# An antibody Fv against Ellagibacter cob(I)yrinic acid a,c-diamide adenosyltransferase

The surface that this antibody Fv covers on its target, cob(I)yrinic acid a,c-diamide adenosyltransferase from Ellagibacter, is built from helices and neighbouring loops, with hydrophobic side chains set among charged ones. All structures and binding outcomes here are computed rather than measured.

Target sequence: MIHVYYGDGKGKTTAAMGFALRMLAAGGRVVIVQYLKDGESGEVRMLSDRLGVPVFAGVPTGKFTWEMTNEELAAVRKAHDKNLAAALDEVEASGARLLVLDEVLDALAMGLVDAAAVTRVLKRGTSELEVVLTGRNPSEDIASHADYLTEMVCKKHPFEQGVSSREGVEY

Starting design: VH: EVQLVESGGGLVQPGGSLRLSCAASGYTFSSYAIHWVRQAPGKGLEWIGGIEPGEGRTIFSPKFKGRFTISADTSKNTAYLQMNSLRAEDTAVYYCARLYYVNDLDYWGQGTLVTVSS VL: DIQMTQSPSSLSASVGDRVTITCRASSSIKFNVVHWYQQKPGKAPKLLIYSTSNLDSGVPSRFSGSRSGTDFTLTISSLQPEDFATYYCQQFVGHATFGQGTKVEIK

Predicted structure:
Amino acid sequence: MIHVYYGDGKGKTTAAMGFALRMLAAGGRVVIVQYLKDGESGEVRMLSDRLGVPVFAGVPTGKFTWEMTNEELAAVRKAHDKNLAAALDEVEASGARLLVLDEVLDALAMGLVDAAAVTRVLKRGTSELEVVLTGRNPSEDIASHADYLTEMVCKKHPFEQGVSSREGVEY
Amino acid sequence: EVQLVESGGGLVQPGGSLRLSCAASGYTFSSYAIHWVRQAPGKGLEWIGGIEPGEGRTIFSPKFKGRFTISADTSKNTAYLQMNSLRAEDTAVYYCARLYYVNDLDYWGQGTLVTVSS
Amino acid sequence: DIQMTQSPSSLSASVGDRVTITCRASSSIKFNVVHWYQQKPGKAPKLLIYSTSNLDSGVPSRFSGSRSGTDFTLTISSLQPEDFATYYCQQFVGHATFGQGTKVEIK
Repeated sequence: MIHVYYGDGKGKTTAAMGFALRMLAAGGRVVIVQYLKDGESGEVRMLSDRLGVPVFAGVPTGKFTWEMTNEELAAVRKAHDKNLAAALDEVEASGARLLVLDEVLDALAMGLVDAAAVTRVLKRGTSELEVVLTGRNPSEDIASHADYLTEMVCKKHPFEQGVSSREGVEY
Repeated sequence: EVQLVESGGGLVQPGGSLRLSCAASGYTFSSYAIHWVRQAPGKGLEWIGGIEPGEGRTIFSPKFKGRFTISADTSKNTAYLQMNSLRAEDTAVYYCARLYYVNDLDYWGQGTLVTVSS
Repeated sequence: DIQMTQSPSSLSASVGDRVTITCRASSSIKFNVVHWYQQKPGKAPKLLIYSTSNLDSGVPSRFSGSRSGTDFTLTISSLQPEDFATYYCQQFVGHATFGQGTKVEIK
């Protein structure tokens, strides 16, 4: 089934990684693709380093997209598309039951991933693979394929009370 | 929620210097760039430059390179705009904003006024 | 650098009117790095639309964005009282540049 976690609220990636942990606890295998960023969250490193989850990171250069030329952005698209293909090969080889496409919605919005390739993943005929997509906003096409469409909305935040960011909690 | 708060604006004489601060909260500071944008009274928005806070890489509009520098202190979740050799045309409201991964400025501070006048 | 030429510089409209604002890029933009911001008097700009056509969270559906070649368009399908503001387009490949702004005023 297709799960879309989107919005500007806290917890999109955390929810996706929580699903990954639940799948591992059930004896299922997980594959993760990260777009636009390079594995900086503690939970992604824990899943990879301690639990052996294959993670295909999106950007190899150490630059952020705003630092890039058009030629460098084209290379990022090529890397993202290569990582998706490699992740799908890993899903087939391992029999993974969960594929996480972290921040793919934002990569799609910018044009940094082949949209047809992502749509083909959503249209796969296998009932044994759960797919999670995260980002700020799904396109109408992506939303139309979602079986679970979940918006993360910030309703209240302690910043109005002067509380600053805390490692392990806000980030 | 992401919040950005500028401070350090005020009155300064031509040729003077001023340092603006942008205190950030609600996200992992080192994961997103901070950019500075200014707006002269009654005028449009003008991009100054930005910083990647983790490694300190900067980029500037060619107009400001050499007079303005940008730095960050990750232990304080704060970015800085150092402005030197100020001129009357530098009078503006100065905003800091967070740059999201698709190069949009998704959160802005309230702005701080810098007035350069004799 | 890519310049963004925004038109019109101002317009007057009534509540319920359809409003269209255009930005033209001086050269080809290959990726979706054109964004729209709303600024009300005395306030900071606010992200409205990112990557050509994606509404930021909480932005009403009467706002839309599109592109045709080097022309980028912001549309308000039925203008509301809270929409009277100045609108800016912005591109960010290499160096960021803003359009000069469009002031939308009540008629």

HC and LC mark the binder's heavy and light chains. Numbering is sequential along each chain and follows no antibody scheme.

In the starting model, target Trp66 is surrounded by HC Ala33, His35, Ile59, Leu99 and Asn103, together with LC Phe92. Target Met110 meets HC Val102, LC Asn32 and LC Val33. Target Arg136 lies against HC Tyr100 and LC Tyr50 and forms a salt bridge with HC Asp104. The beginning of the heavy chain reaches the target's C-terminal stretch, from His157 to Tyr171. Each variant is made from the running best, which at first is this design.

## LC G94R

The LC G94R variant is predicted to bind the target more strongly than the starting design. The glycine, in CDR-L3, only grazes target Trp66 and Met68, whereas arginine hydrogen-bonds to the backbone of target Glu67. It also brings a positive charge near target Lys63, a cost that the new bond apparently outweighs. This variant becomes the running best.

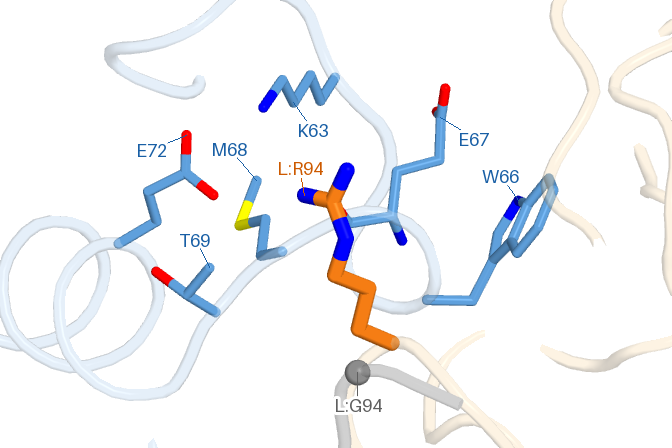
LC G94R near target Lys63, Trp66, Glu67 and Met68, with the old residue in gray, the new side chain in orange and target residues in blue. Here and below, any dashes link polar atoms that lie close in one sampled model; the text follows the consensus of the predictions, so the two can differ.

## LC V33F

Following LC V33F, the modelled complex is less stable. Valine in CDR-L1 rests against target Met110, and phenylalanine keeps that contact while reaching target Leu73. Elsewhere, HC Ser30 gains a hydrogen bond to target Ser165, and LC Asp56 a salt bridge to target Arg136. These gains do not explain the decline, though the larger ring may crowd the loop. Valine stays.

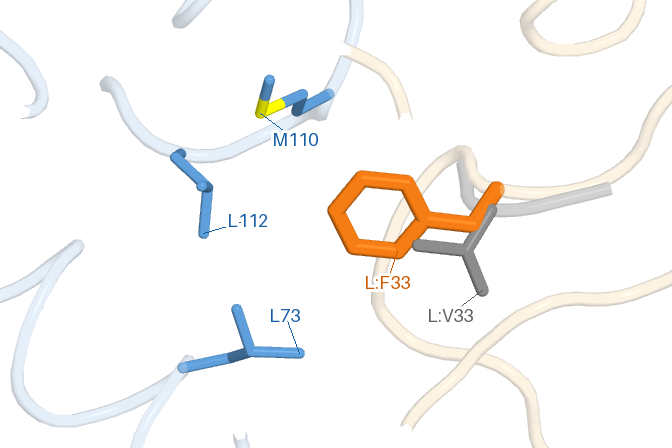
LC V33F with target Leu73, Met110 and Leu112.

## HC Y101N

In predicted binding, HC Y101N leaves the binder roughly on par with the running best. This CDR-H3 tyrosine lies against target Leu36 and Lys37, and its backbone hydrogen-bonds to target Thr65. Asparagine instead touches and hydrogen-bonds to target Asp106. Among other shifts, LC Asp56 pairs with target Arg136, while LC Arg94 loses its bond to target Glu67. Gains and losses seem to cancel, and the running best is unchanged.

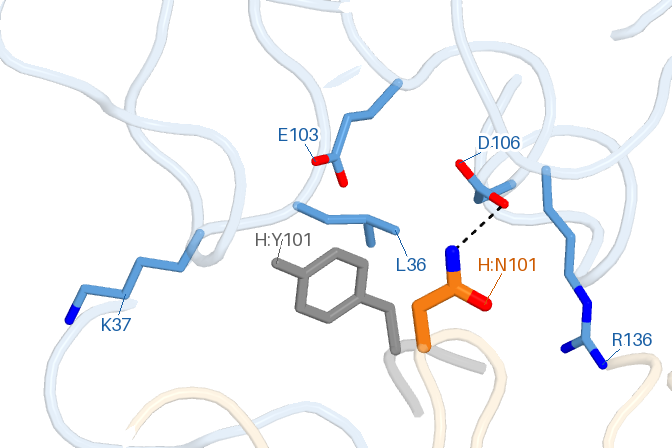
HC Y101N with target Leu36, Lys37 and Asp106.

## HC S31F/Y100D/N103S and LC V33F

HC S31F/Y100D/N103S with LC V33F leaves the predicted hold on the target far looser than that of the running best. The variant cannot be placed reliably, so only the old contacts are known. HC Ser31 brushes target Phe64, HC Tyr100 lies against target Arg136, HC Asn103 hydrogen-bonds to target Thr65 and the Trp66 backbone, and LC Val33 touches target Met110.

Removing a ring and shortening a hydrogen-bonding side chain could undermine CDR-H3. LC V33F is already unfavourable alone, but the shares of the other mutations cannot be separated. The variant is dropped.

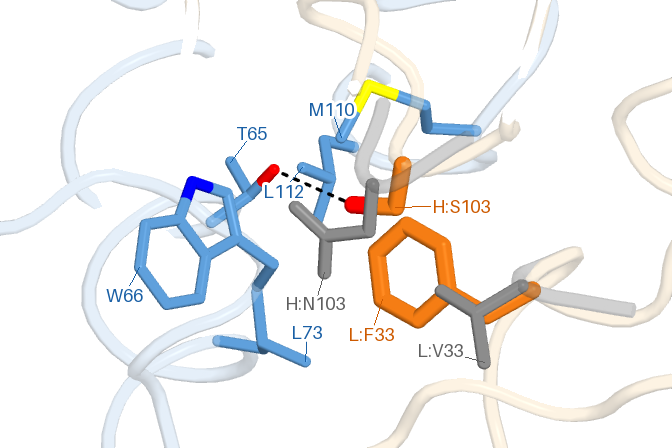
HC N103S and LC V33F with target Thr65, Trp66, Leu73 and Met110.

## HC R57K

The HC R57K variant is computed to bind less strongly than the running best. Lysine preserves this CDR-H2 position's salt bridge to target Glu67 and also packs against that residue. However, the hydrogen bonds from LC Arg94 to target Glu67 and from LC Leu55 to target Asn137 disappear, while others form to target Asn70 and Met68. Charge alone is apparently not enough, and arginine's broader guanidinium group may suit the geometry better. Arginine is retained.

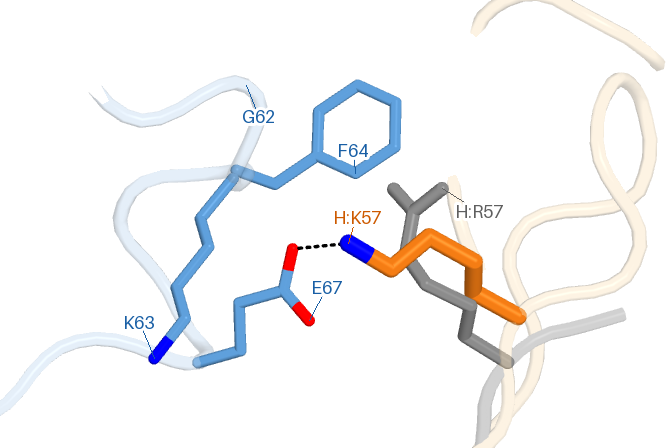
HC R57K with target Gly62, Lys63, Phe64 and Glu67.

## HC H35F

With HC H35F, the complex is predicted to be less stable. Either ring at this CDR-H1 position contacts target Trp66, but the variant loses packing between HC Ile59 and target Glu67, and between LC Val33 and target Met110. Histidine is smaller and can form hydrogen bonds, so it may support the shape of the pocket in a way that phenylalanine cannot. Histidine stays.

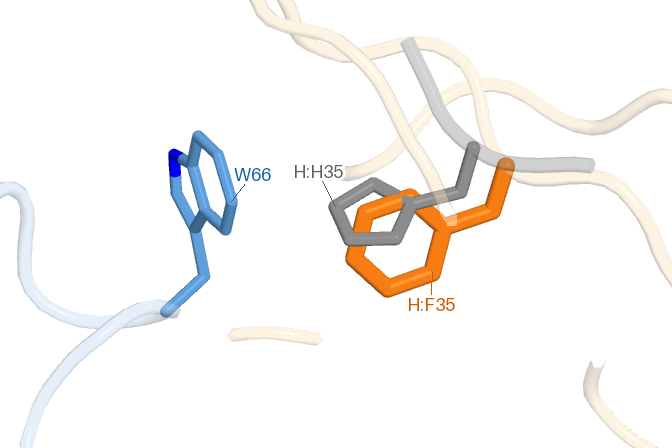
HC H35F beside target Trp66.

## HC D106T

For binding the target, HC D106T is expected to leave the binder about level with the running best. Both aspartate and threonine at this CDR-H3 position make only glancing contact with target Arg136, and HC Asn103 gains packing against target Thr65. The negative charge seems to contribute little here, despite the nearby arginine. The mutation is not carried forward.

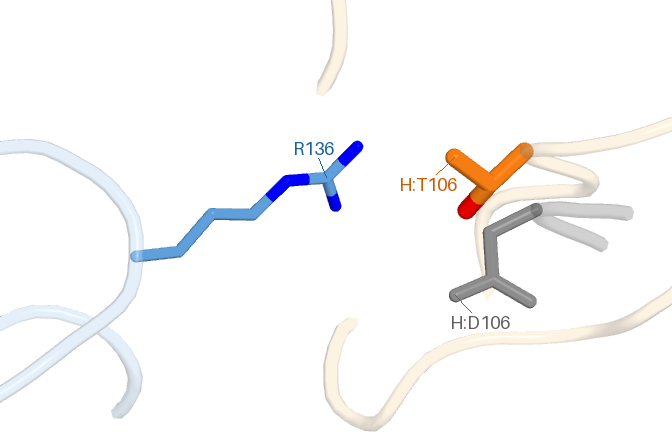
HC D106T beside target Arg136.

## HC F29N

HC F29N loosens the binder's modelled hold relative to the running best. Neither residue has a steady contact with the target, yet HC Ile59 and LC Arg94 both lose contacts with target Glu67. A phenylalanine at this point in CDR-H1 commonly faces inward and anchors the loop, so a small polar replacement may act indirectly, through the binder's own structure. Phenylalanine is kept.

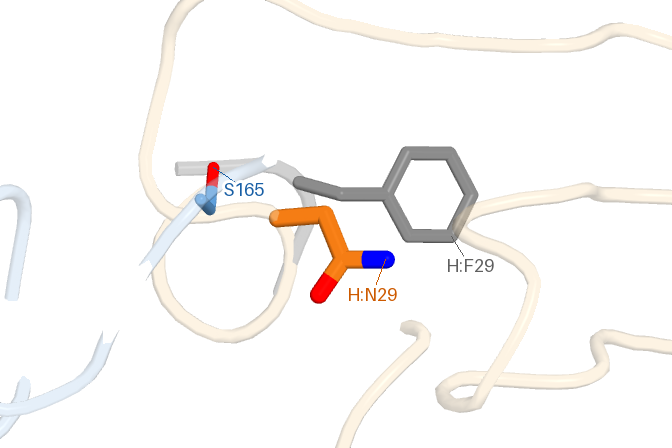
HC F29N with target Ser165.

## HC Y100W/Y107L and LC N32A/Y50E

The variant combining HC Y100W/Y107L and LC N32A/Y50E is predicted to bind far less strongly than the running best. No trustworthy arrangement of the complex emerges. Beforehand, HC Tyr100 and framework residue LC Tyr50 both lie against target Arg136, while HC Tyr107 skims target Asp8. LC Asn32 hydrogen-bonds to the target backbone at Ala109 and Met110.

Alanine has no side-chain hydrogen bond to offer, and replacing the tyrosines at target Arg136 alters its aromatic surroundings. Either could matter, but no single mutation can be blamed. None is kept.

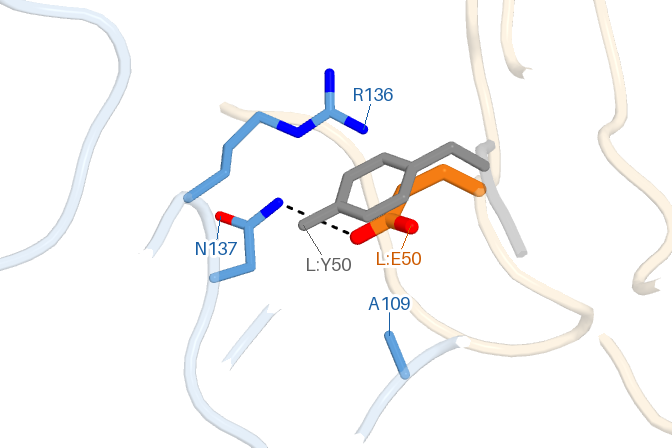
LC Y50E with target Ala109, Arg136 and Asn137.

## HC N103D

Following HC N103D, the computed complex is less stable. Like asparagine, aspartate in CDR-H3 hydrogen-bonds to target Thr65 and the Trp66 backbone and lies against the tryptophan. HC Ile59 loses its packing with target Glu67, but the light chain gains polar contacts, so contacts alone give no clear explanation. One plausible cost is removing water from a charged group beside a hydrophobic patch. The neutral amide stays.

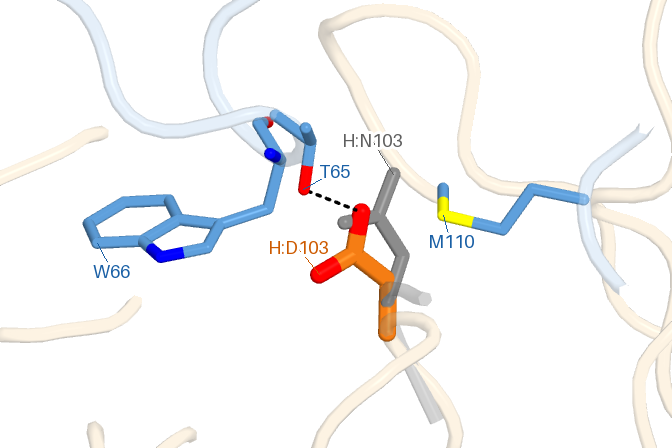
HC N103D with target Thr65, Trp66 and Met110.

## HC G26K

In terms of predicted binding, HC G26K puts the binder about on par with the running best. In that design, this CDR-H1 glycine has no persistent target contact. Lysine reaches target Glu160 and rests against it, but a flexible side chain at the edge of an interface probably gains little from such a touch. Glycine remains.

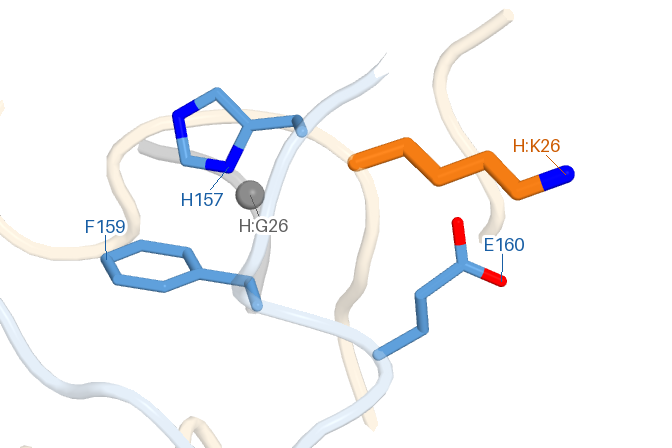
HC G26K with target His157, Phe159 and Glu160.

## HC G26N

HC G26N leaves the predicted hold much as it was. Unlike glycine, asparagine hydrogen-bonds to target His157 and packs against it and target Phe159. Meanwhile, LC Leu55 loses its backbone bond to target Asn137. An exposed hydrogen bond largely replaces one to water, which may explain the lack of benefit. The running best is unchanged.

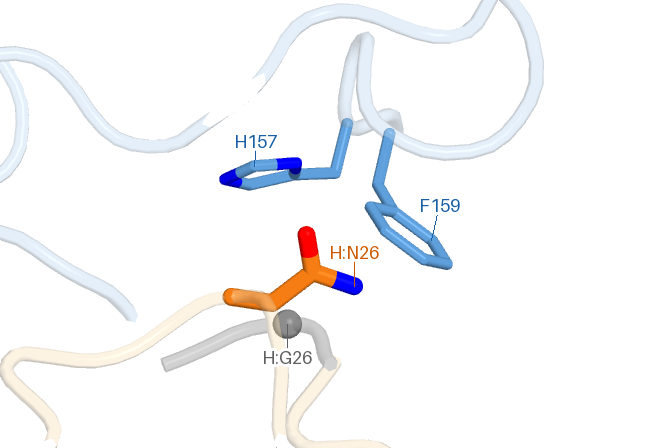
HC G26N with target His157 and Phe159.

## HC V102T

The HC V102T variant is predicted to bind more strongly than the running best. Valine in CDR-H3 sits against target Asp106 and Met110. Threonine has nearly the same branched shape, preserves that packing and adds a hydrogen bond to target Arg136. Nearby, HC Tyr100 gains packing and a hydrogen bond with target Asp106, although LC Val33 loses touch with target Met110.

The likely advantage is that threonine, with a methyl and a hydroxyl, matches a site that is partly hydrophobic and partly charged. This variant becomes the running best.

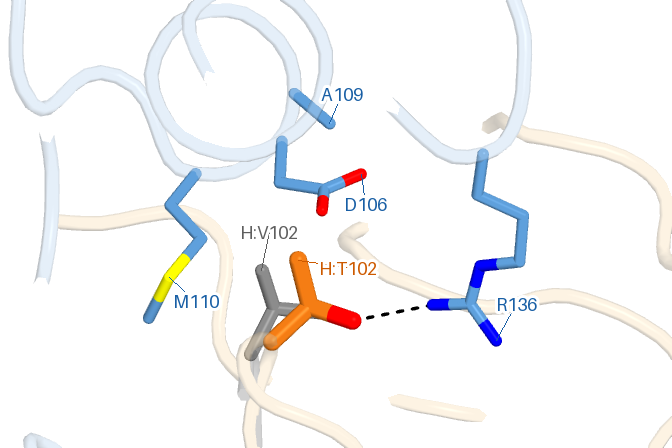
HC V102T with target Asp106, Met110 and Arg136.

## HC Y101N and LC T52V/F92Q/V93N

After HC Y101N and LC T52V/F92Q/V93N, the modelled complex is more stable. In CDR-L3, LC Gln92 keeps the packing that phenylalanine makes with target Trp66 and adds a hydrogen bond to its backbone. LC Asn93 trades valine's packing against target Thr69 and Asn70 for a hydrogen bond to Asn70. HC Asn101 gives up tyrosine's contacts with target Lys37 and Thr65 for only faint ones, and LC position 52 has no steady contact before or after.

Elsewhere, LC Ser28 bonds to target Asn70 and LC Asp56 pairs with target Arg136, while HC Tyr100 releases target Asp106. Because HC Y101N alone is about neutral in an earlier background, the CDR-L3 amides are plausible contributors, but neither is tested by itself. All four mutations enter the running best.

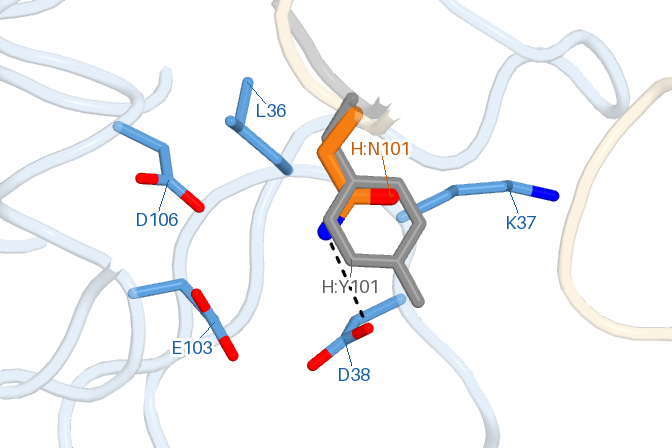
HC Y101N with target Leu36, Lys37, Glu103 and Asp106.

## HC S31D

As a binder of the target, the HC S31D variant is expected to be roughly equal to the running best. Serine in CDR-H1 grazes target Gly39 and Phe64, and aspartate grazes only the latter. The added charge finds no partner, which fits the unchanged outcome. Serine stays.

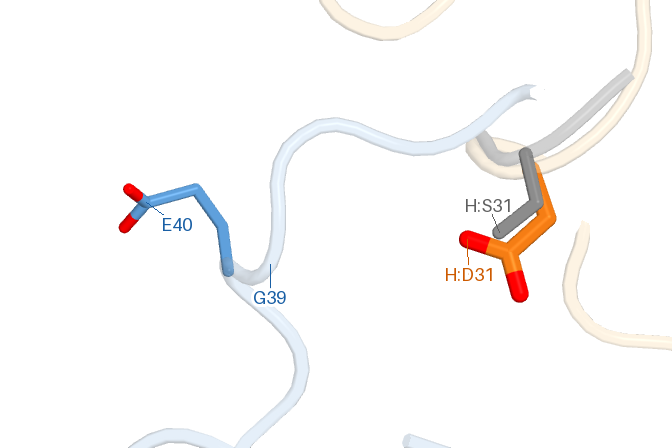
HC S31D with target Gly39 and Glu40.

## HC G26R

HC G26R leaves the computed hold about the same as that of the running best. Glycine here lightly touches target His157 and Phe159. Arginine packs against that histidine and forms a salt bridge with target Glu160, and HC Asn77 gains a bond to the backbone of target Val163. As with lysine and asparagine, extra contacts at this rim seem to be worth little. The mutation is not kept.

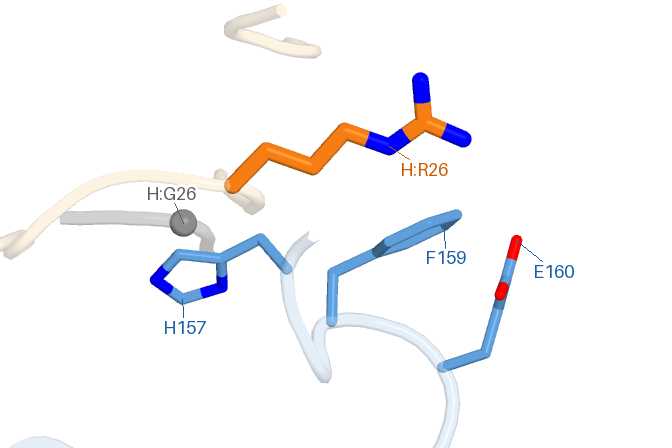
HC G26R with target His157, Phe159 and Glu160.

## The resulting design

The overall best carries HC Y101N/V102T and LC T52V/F92Q/V93N/G94R. It is predicted to bind far more strongly than the starting design, and its interface is modelled with confidence.

Final sequence: VH: EVQLVESGGGLVQPGGSLRLSCAASGYTFSSYAIHWVRQAPGKGLEWIGGIEPGEGRTIFSPKFKGRFTISADTSKNTAYLQMNSLRAEDTAVYYCARLYNTNDLDYWGQGTLVTVSS VL: DIQMTQSPSSLSASVGDRVTITCRASSSIKFNVVHWYQQKPGKAPKLLIYSVSNLDSGVPSRFSGSRSGTDFTLTISSLQPEDFATYYCQQQNRHATFGQGTKVEIK

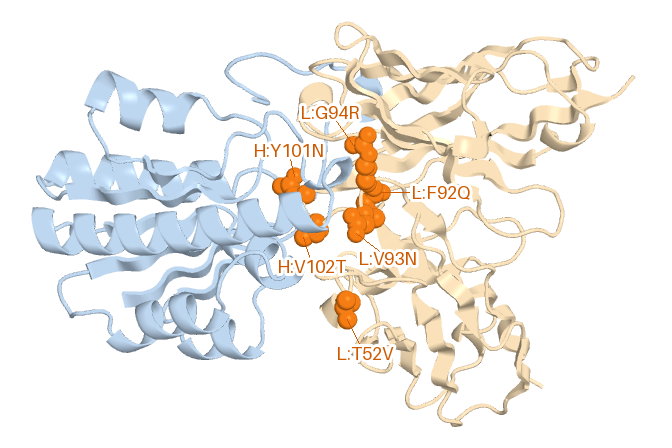
The whole final complex, with the target in pale blue, the binder in pale orange and side chains that differ from the start as orange spheres.

## What this target wants from a binder

The predictions favor enclosing target Trp66 while hydrogen-bonding to the backbone around it. That means histidine rather than phenylalanine at HC 35, neutral asparagine at HC 103, and arginines at HC 57 and LC 94 to engage target Glu67. Amides at LC 92 and 93 add bonds to target Trp66 and Asn70, though their support comes only from a combined variant.

Around target Met110 and Arg136, the models prefer small, polar threonine at HC 102. The best design also keeps the rings of HC Tyr100 and LC Tyr50 and the charge of HC Asp104 at the arginine, with LC Asn32 bonding to the target backbone at Ala109 and Met110.

The predictions argue against a bulky ring at LC 33, a negative charge at HC 103, a small polar residue in place of HC Phe29, and the combined changes that replace HC Tyr100 along with other contact residues. Peripheral changes such as HC S31D, HC D106T and those at HC 26 bring no clear predicted gain. What the models favor is a well-placed hydrogen bond near the centre of the interface that preserves the main packing contacts.